# Substitutions in a minibinder against 8-oxo-dGTP diphosphatase

The target was 8-oxo-dGTP diphosphatase from Eubacteriales.

Target sequence: MLAKNKSGWIVHEYLDVSEGDIGKYKNVTGSYAIIKIKDKYLIGYNNWRDQWEFPAGGIDAGETARQAAFRELFEETHQEVNDLEFKGLFRVTDSHGTEKYQAVYVGKLDELAPYVYSDSDEMTKIRLWDMKEDIGYVDECDVAIAKNVFCKR

Starting minibinder sequence: MKLSGLLLKNGIVSFVLSASEEELPEVKAIMSSVKERAEKETGKPLRFFAMFINGEIKVWVKSNSRRGYELLEEALSENFEFSDAKSLMELLR

The two are predicted to dock like this:
């Protein structure tokens, strides 16, 4: 077990596979878009869950994991990148005990584009974080995922 | 190209165009023109993202100004046939 969060999700292992291998796995259900700016990482505050999270969400019907990563990044943070690099899959168990896989993509920006808060937004603020500063509660599963992909297997 | 599914969710305007993947560059060019006009006129950002998904082109737009959304609506009306009766500005009330 690499991590467990407050919601009961468990991250079990990092699978350093190619993007072409995604189709070999059942239940690839979500994608992460982890964005680096210099030596810091884009992170957002989820007002509904009262926690910091990396950009991520479910893969919609008809989407690839890559497409979902681009969409979730834009929807949650209003940021876009020219490219995302696939870093692999994570085997996870959701709060109901269902085994799933999450795809992880990494991107780079020189600076953040403006972010405008809306009362209807799930994510209400964004910032850059070095993964060291105490910024309050951060989803432990997200931290474990980010640390594993940036420590390079 | 027919426009449908006009929606405001999580502060993002989105819509769907009945178009082929080969038409994605044209859609991006239209949206880039809207972005340039809005940013030049208002000094405030307009951002968009467009992808071919599930046999259609889906577009997401965030404007930091009401005027950017007015320019968006003009461009959509000039370039696409609406199949949805709702207007963008009514969604933004």
């Amino acid at each position: 077990m690499l991590a467990k969060n407050k919601s009961g999700w468990i991250v079990h292992e990092y699978l350093d596979v190619s993007e072409g291998d995604i189709g070999k796995y059942k239940n690839v259900t979500g994608s992460y878009a982890i964005i680096k700016i210099k030596d810091k990482y884009l992170i957002g505050y989820n007002n509904w869950r009262d926690q910091w999270e990396f950009p991520a969400g479910g893969i919609d019907a008809g989407e690839t994991a890559r497409q979902a990563a681009f969409r979730e990044l834009f929807e949650e943070t209003h940021q876009e990148v020219n490219d995302l690099e696939f870093k692999g899959l994570f085997r996870v168990t959701d709060s109901h005990g269902t085994e799933k896989y999450q795809a992880v993509y990494v991107g780079k920006l020189d600076e953040l584009a403006p972010y405008v808060y809306s009362d209807s937004d799930e994510m209400t603020k964004i910032r850059l974080w070095d993964m060291k500063e105490d910024i309050g509660y951060v989803d432990e599963c997200d931290v474990a995922i980010a640390k594993n992909v940036f420590c390079k297997r | 190209m027919k426009l449908s599914g006009l929606l405001l969710k999580n502060g993002i305007v989105s819509f769907v165009l009945s178009a082929s993947e080969e038409e994605l560059p044209e859609v991006k060019a239209i949206m880039s023109s809207v972005k340039e006009r809005a940013e030049k006129e208002t000094g405030k950002p307009l951002r968009f993202f467009a992808m071919f998904i599930n046999g259609e082109i889906k577009v997401w737009v965030k404007s930091n100004s009401r005027r950017g959304y007015e320019l968006l609506e003009e461009a959509l009306s000039e370039n696409f046939e609406f199949s949805d009766a709702k207007s963008l500005m009514e969604l933004l009330r």

All structures and outcomes described here were computed, and none was measured in an experiment.

1. With Phe52 to Tyr, the binder was predicted to hold the target about as tightly as the starting design, which remained the current lead. This residue, on the binder's third strand, made a backbone hydrogen bond to target Gln67 in both versions. That bond did not involve the side chain, which may be why an added hydroxyl made little difference in this setting.

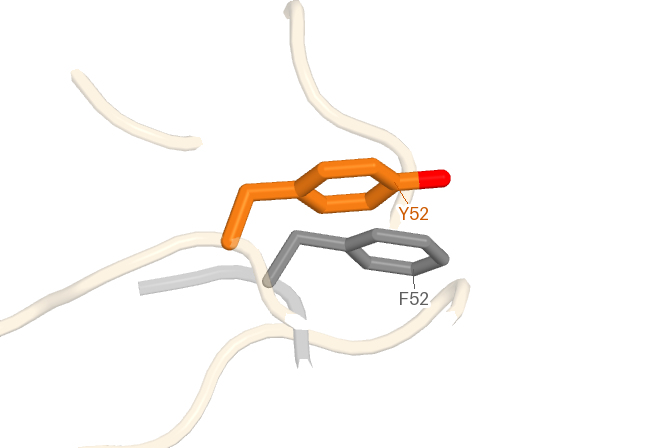
Phe52 to Tyr, with the old side chain gray and the new one orange; target residues are blue in close-ups, but none was near enough to draw here. Here and below, any dashes link polar atoms that lie close in one sampled model; a bond that most other predictions lack is treated as absent in the text.

2. In comparison to the current lead, the variant carrying Asn10 to His and Ile12 to Val showed essentially no change in predicted affinity, and it was not kept. Binder loop position 10 only grazed the target, near Trp48 and Asp121, with either side chain. On the second strand, Ile12 had rested against target Phe74 and His78, while the shorter valine reached only Phe74. The contact with His78 from this position therefore appeared dispensable.

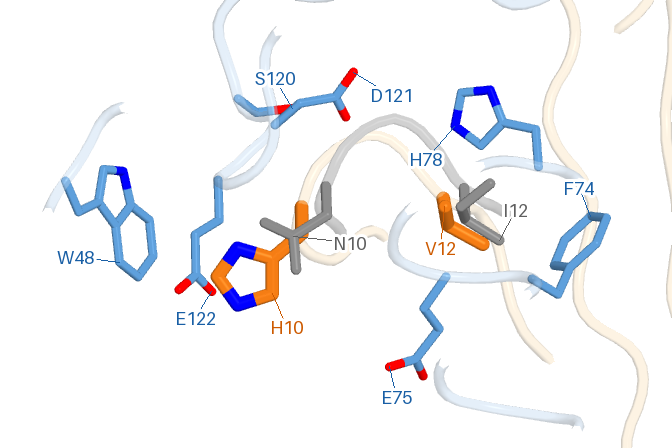
Asn10 to His and Ile12 to Val, with target Trp48, Phe74, His78 and Asp121.

3. Once edited by Ile12 to Tyr and Trp60 to Lys, the binder was expected to bind far less strongly, and both substitutions were dropped. Trp60, on the binder's fourth strand, had covered target Arg71 and Phe74 and hydrogen-bonded to Glu75. The variant could not be placed reliably on the target. Lysine may have removed a broad packing surface and brought positive charge near Arg71, or tyrosine may have crowded Phe74 and His78.

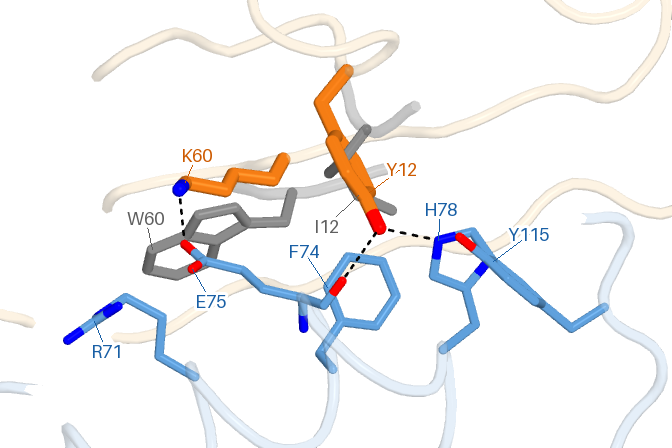
Ile12 to Tyr and Trp60 to Lys, with target Arg71, Phe74, Glu75 and His78.

4. For Phe49 to Trp with Lys62 to His, the prediction was greatly reduced binding, so the current lead stood. Third-strand Phe49 had lain against target Phe70 and Phe74, and fourth-strand Lys62 against target His78 and Val116. No dependable binding arrangement emerged for the variant. The larger indole may not have fitted the helix surface, but losing the long, charged lysine could equally have been responsible.

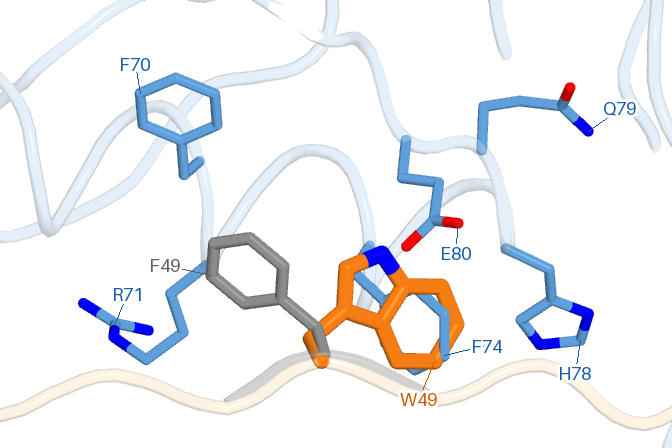
Phe49 to Trp, overlaid on the earlier design's pose, with target Phe70, Phe74 and Glu80.

5. Relative to the current lead, Arg47 to Ala with Ile53 to Met seemed to strongly favor complex formation in the model, and both third-strand substitutions were carried forward. Alanine kept arginine's contact with target Phe74 but not Ala113, and methionine met target Gln67 where isoleucine had met Glu63. Elsewhere, binder Lys62 gained a salt bridge to target Asp121, while binder Met51 and Pro45 reached target Phe70 and Val116, respectively. The hydrogen bonds from binder Phe52 and Trp60 disappeared, as did the packing of binder Asn54 against target Gly62. Removing a bulky arginine may have let the strands settle more closely, though neither substitution was tested alone.

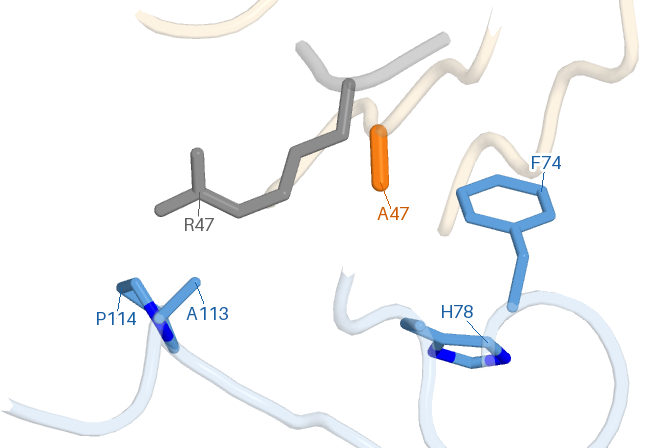
Arg47 to Ala, with target Phe74, His78, Ala113 and Pro114.

6. With Trp60 to Gln and Asn64 to Thr, the binder was predicted to bind more loosely, and the pair was set aside. Glutamine still touched target Phe74 and hydrogen-bonded to Glu75, but no longer covered Arg71, which now had the like charge of binder Lys58 nearby. In the binder loop, threonine contacted target Val116 and Tyr117 but lacked asparagine's hydrogen bond to the Val116 backbone. The new contacts apparently did not make up for these changes.

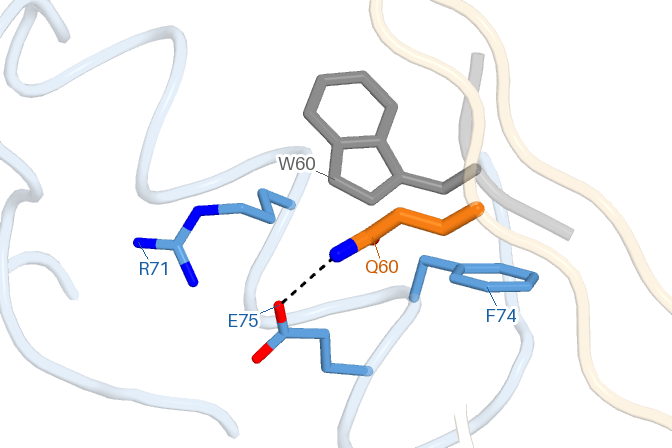
Trp60 to Gln, with target Arg71, Phe74 and Glu75.

7. Compared with the current lead, the binder carrying Ala47 to Lys showed a loss of predicted affinity, so alanine stayed. Lysine retained the contact with target Phe74 and hydrogen-bonded to the backbone of target Pro114, while binder Lys62 gained hydrogen bonds to target Ser118 and Ser120. These gains did not explain the result. One possibility was the cost of confining a long, charged side chain beside an aromatic surface.

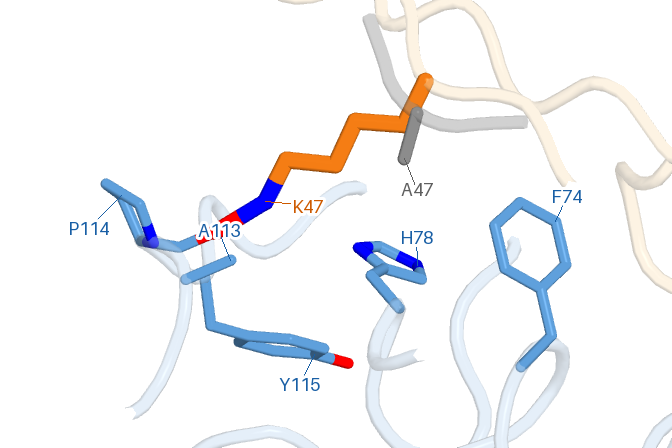
Ala47 to Lys, with target Phe74, His78 and Pro114.

8. After Phe49 to Val and Met51 to Phe, the binder was expected to bind much less strongly, and neither was retained. Phe49 had spanned target Phe70, Phe74 and Glu80, whereas valine reached only Phe74. The new ring at position 51 touched target Gln67 and Phe70, as methionine had. Binder Met53 gained a contact with target Glu63, and binder Pro45 lost target Val116. Reduced coverage of the helix was a plausible cause, as was replacing flexible methionine with a rigid ring.

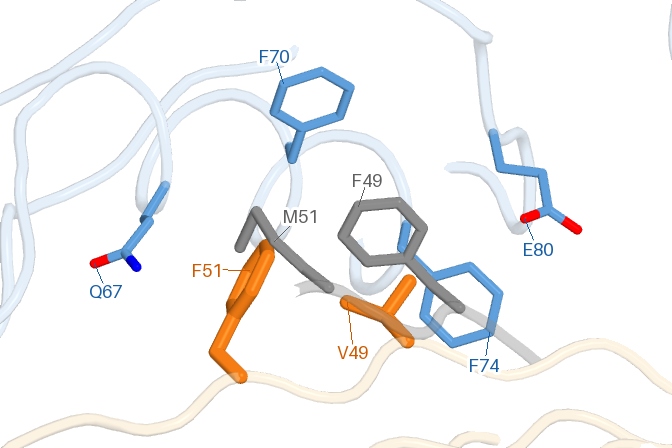
Phe49 to Val and Met51 to Phe, with target Gln67, Phe70, Phe74 and Glu80.

9. The predicted call for Lys62 to Glu was reduced binding, and lysine was kept. It had packed against target His78 and formed a salt bridge with Asp121. Glutamate hydrogen-bonded to His78 but put a negative charge beside Asp121, and binder Ile12 lost contact with target Phe74. Exchanging attraction for repulsion was the likeliest explanation.

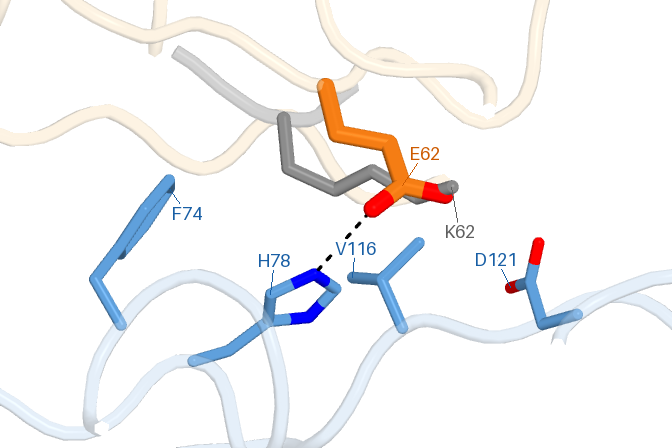
Lys62 to Glu, with target His78, Val116 and Asp121.

10. Relative to the current lead, Trp60 to Glu with Asn64 to Val seemed to strongly disfavor the modelled complex, and the variant was discarded. Glutamate kept the contact with target Phe74, lost Arg71 and sat against the similarly charged Glu75. Valine stayed beside target Val116, but its side chain could not hydrogen-bond to that residue's backbone. Repulsion, reduced packing and the missing bond may all have contributed.

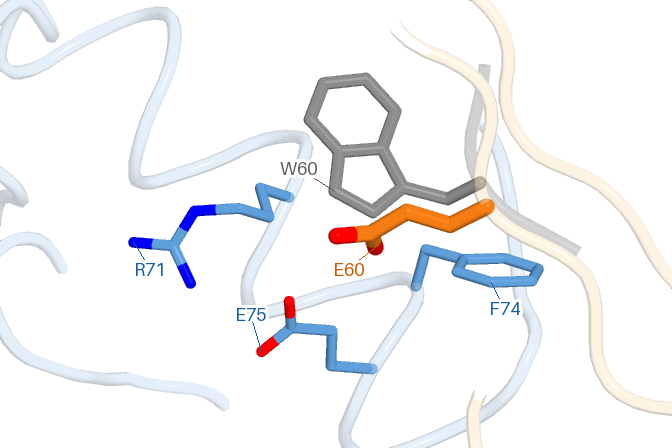
Trp60 to Glu, with target Arg71, Phe74 and Glu75.

11. With Pro45 to Asn and Met53 to Trp, the binder was predicted to bind far more loosely, leaving the current lead unchanged. Loop residue Pro45 had leaned on target Val116, which asparagine only brushed. Tryptophan kept the contact with target Gln67 and added Thr64, while binder Lys62 came away from target His78. Either a more flexible loop or a bulkier strand residue could have unsettled the fit.

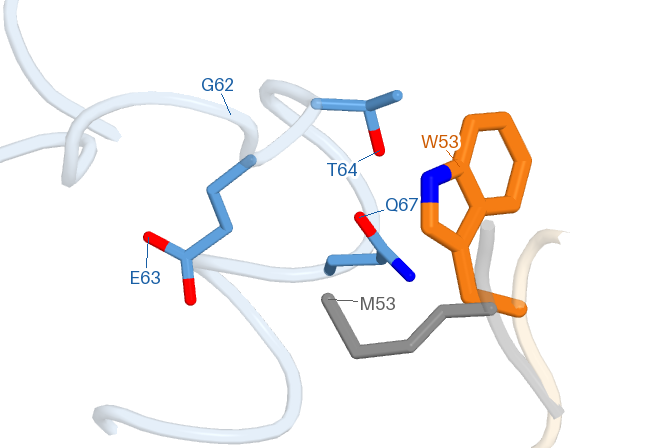
Met53 to Trp, with target Gly62, Glu63, Thr64 and Gln67.

12. Against the current lead, the variant carrying Met51 to Thr and Lys62 to Gln showed a large loss of computed affinity and was not taken further. Its position on the target was too uncertain to assign contacts. Threonine was probably too short to span target Gln67 and Phe70 as methionine had, and neutral glutamine could not preserve the salt bridge to target Asp121.

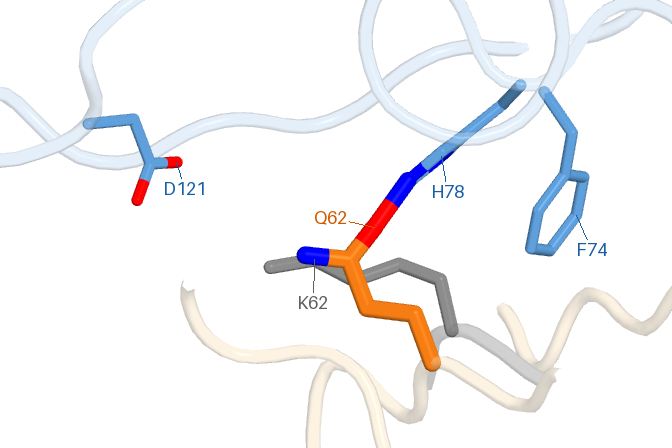
Lys62 to Gln, with target Phe74, His78 and Asp121.

13. Edited by Ser83 to Val, the binder was expected to bind more strongly, and this variant became the current lead. Neither side chain at this binder loop position made a lasting contact with the target, so the interface offered no explanation. An indirect effect on the binder's own conformation was possible.

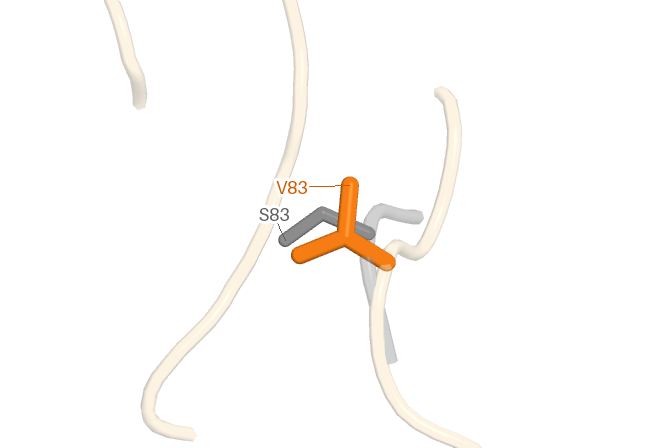
Ser83 to Val, with no target residue near enough to draw.

14. Phe52 to Tyr was examined again, now on the current lead, and the prediction was reduced binding. Phenylalanine was retained. Both side chains only skimmed target Gln67, leaving the loss unexplained by contacts. The substitution had been neutral in the starting design, which suggested that its effect depended on the rest of the binder.

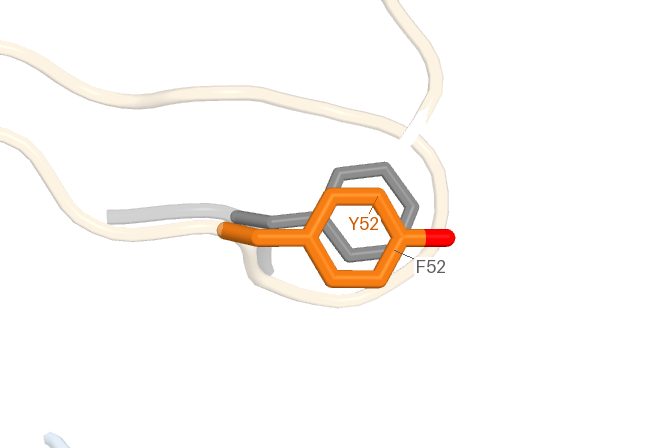
Phe52 to Tyr, with no target residue within drawing distance.

15. Relative to the current lead, Phe48 to His with Phe49 to Leu seemed to favor complex formation in the model, and both were carried forward. Third-strand position 48 made only glancing contact with target Phe74 and Glu80 before and after. Leucine reached the same target residues as Phe49, namely Phe70, Phe74 and Glu80. Its branched aliphatic shape may have fitted the aromatic rings better, but the unchanged contacts did not reveal which substitution helped.

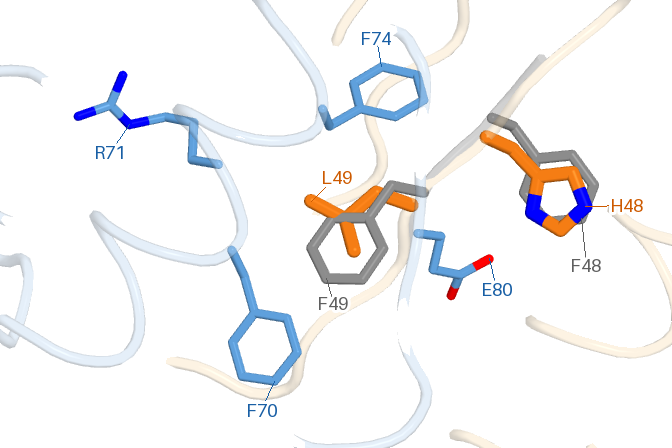
Phe48 to His and Phe49 to Leu, with target Phe70, Phe74 and Glu80.

16. With Leu49 to Ala and Met51 to Ile, the binder was predicted to bind much more loosely, and the pair was rejected. Alanine no longer reached target Phe70, and isoleucine lost target Gln67. The binder shifted, gaining a salt bridge from its Lys28 and a backbone hydrogen bond from its Ala50, both to target Glu80. However, its Asn54 and Asn64 lost their hydrogen bonds to the backbones of target Gly62 and Val116. The longer side chains had probably helped keep both loops aligned with their partners.

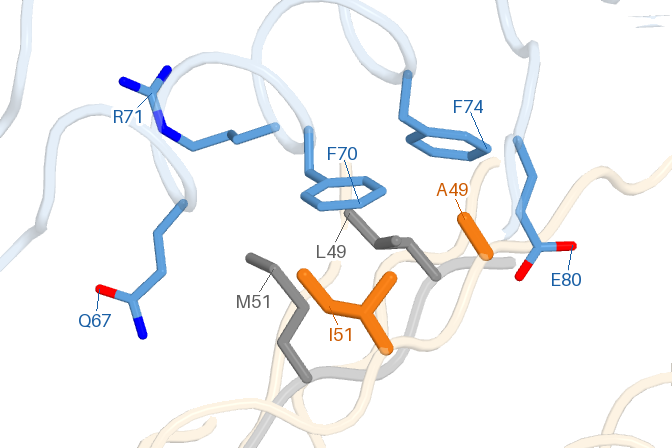
Leu49 to Ala and Met51 to Ile, with target Gln67, Phe70, Phe74 and Glu80.

17. In comparison to the current lead, the binder carrying His48 to Tyr and Asn64 to Tyr showed lower predicted affinity and was not kept. Position 48 remained peripheral. Tyr64 preserved the hydrogen bond to the target Val116 backbone, added one to His78 and packed against His78 and Tyr115. Meanwhile, binder Pro45 moved from target Val116 to Pro114, and binder Leu49 and Lys62 lost target Glu80 and Ser118, respectively. Accommodating the larger ring may have disturbed existing contacts.

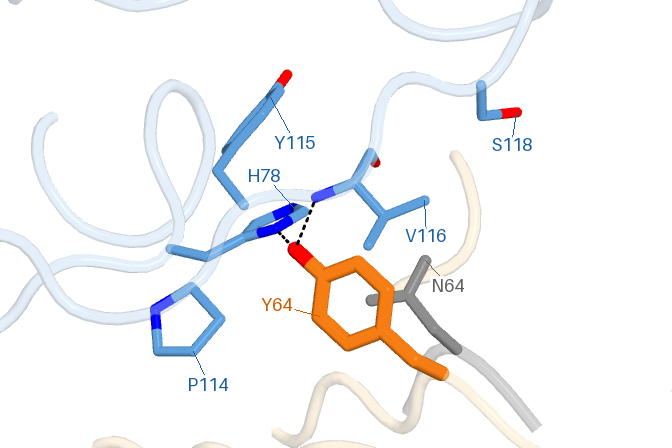
Asn64 to Tyr, with target His78, Tyr115, Val116 and Ser118.

18. After His48 to Leu and Trp60 to Val, the binder was expected to bind far less strongly, and the current lead stood. No reliable complex was obtained. Since His48 had hardly engaged the target, the likelier cause was that valine could not cover target Arg71 and Phe74 as tryptophan had, although the substitutions were not separated.

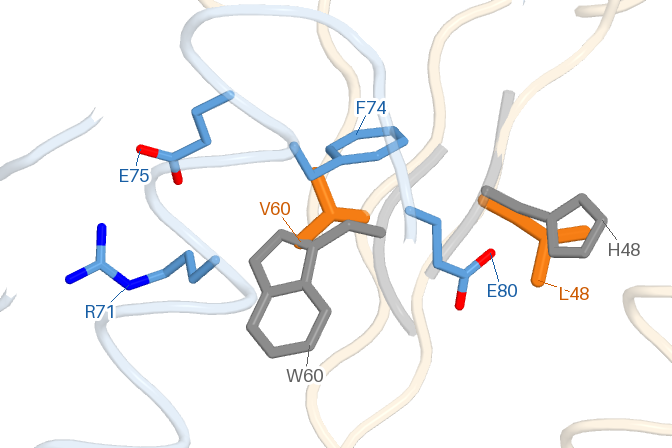
His48 to Leu and Trp60 to Val, with target Arg71, Phe74, Glu75 and Glu80.

The best design overall was variant 15, which combined Arg47 to Ala, Phe48 to His, Phe49 to Leu, Ile53 to Met and Ser83 to Val. It was predicted to bind far better than the starting design, and its interface was modelled with confidence.

Final sequence: MKLSGLLLKNGIVSFVLSASEEELPEVKAIMSSVKERAEKETGKPLAHLAMFMNGEIKVWVKSNSRRGYELLEEALSENFEFVDAKSLMELLR

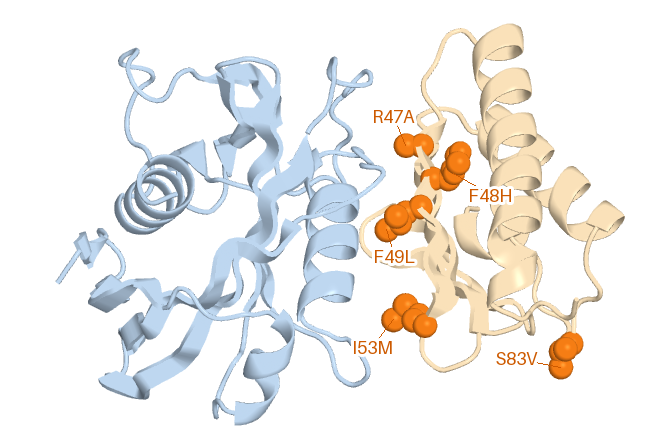
The final complex, with the target pale blue, the binder pale orange and side chains that differ from the start as orange spheres.

The predictions favored a hydrophobic strand surface over the target helix bearing Gln67, Phe70, Arg71 and Phe74. On the binder, this meant Ile12, a small Ala47, a substantial nonpolar residue such as Leu49, flexible Met51 and Met53, and the broad ring of Trp60. Around that core, they favored positively charged Lys62 facing target Asp121, Ser118 and Ser120, Pro45 against target Val116, and Asn54 and Asn64 hydrogen-bonding to the target backbone. Away from the interface, valine was preferred to serine at binder position 83.

Single substitutions argued against lysine at binder position 47, glutamate at 62 and, in the later background, tyrosine at 52. Paired substitutions, whose effects could not be separated, argued against shrinking position 49 to valine or alanine, enlarging it to tryptophan, or replacing Met51, Trp60 or Asn64. Overall, the predictions favored preserving the nonpolar core and the complementary charge over adding hydrogen bonds at their expense.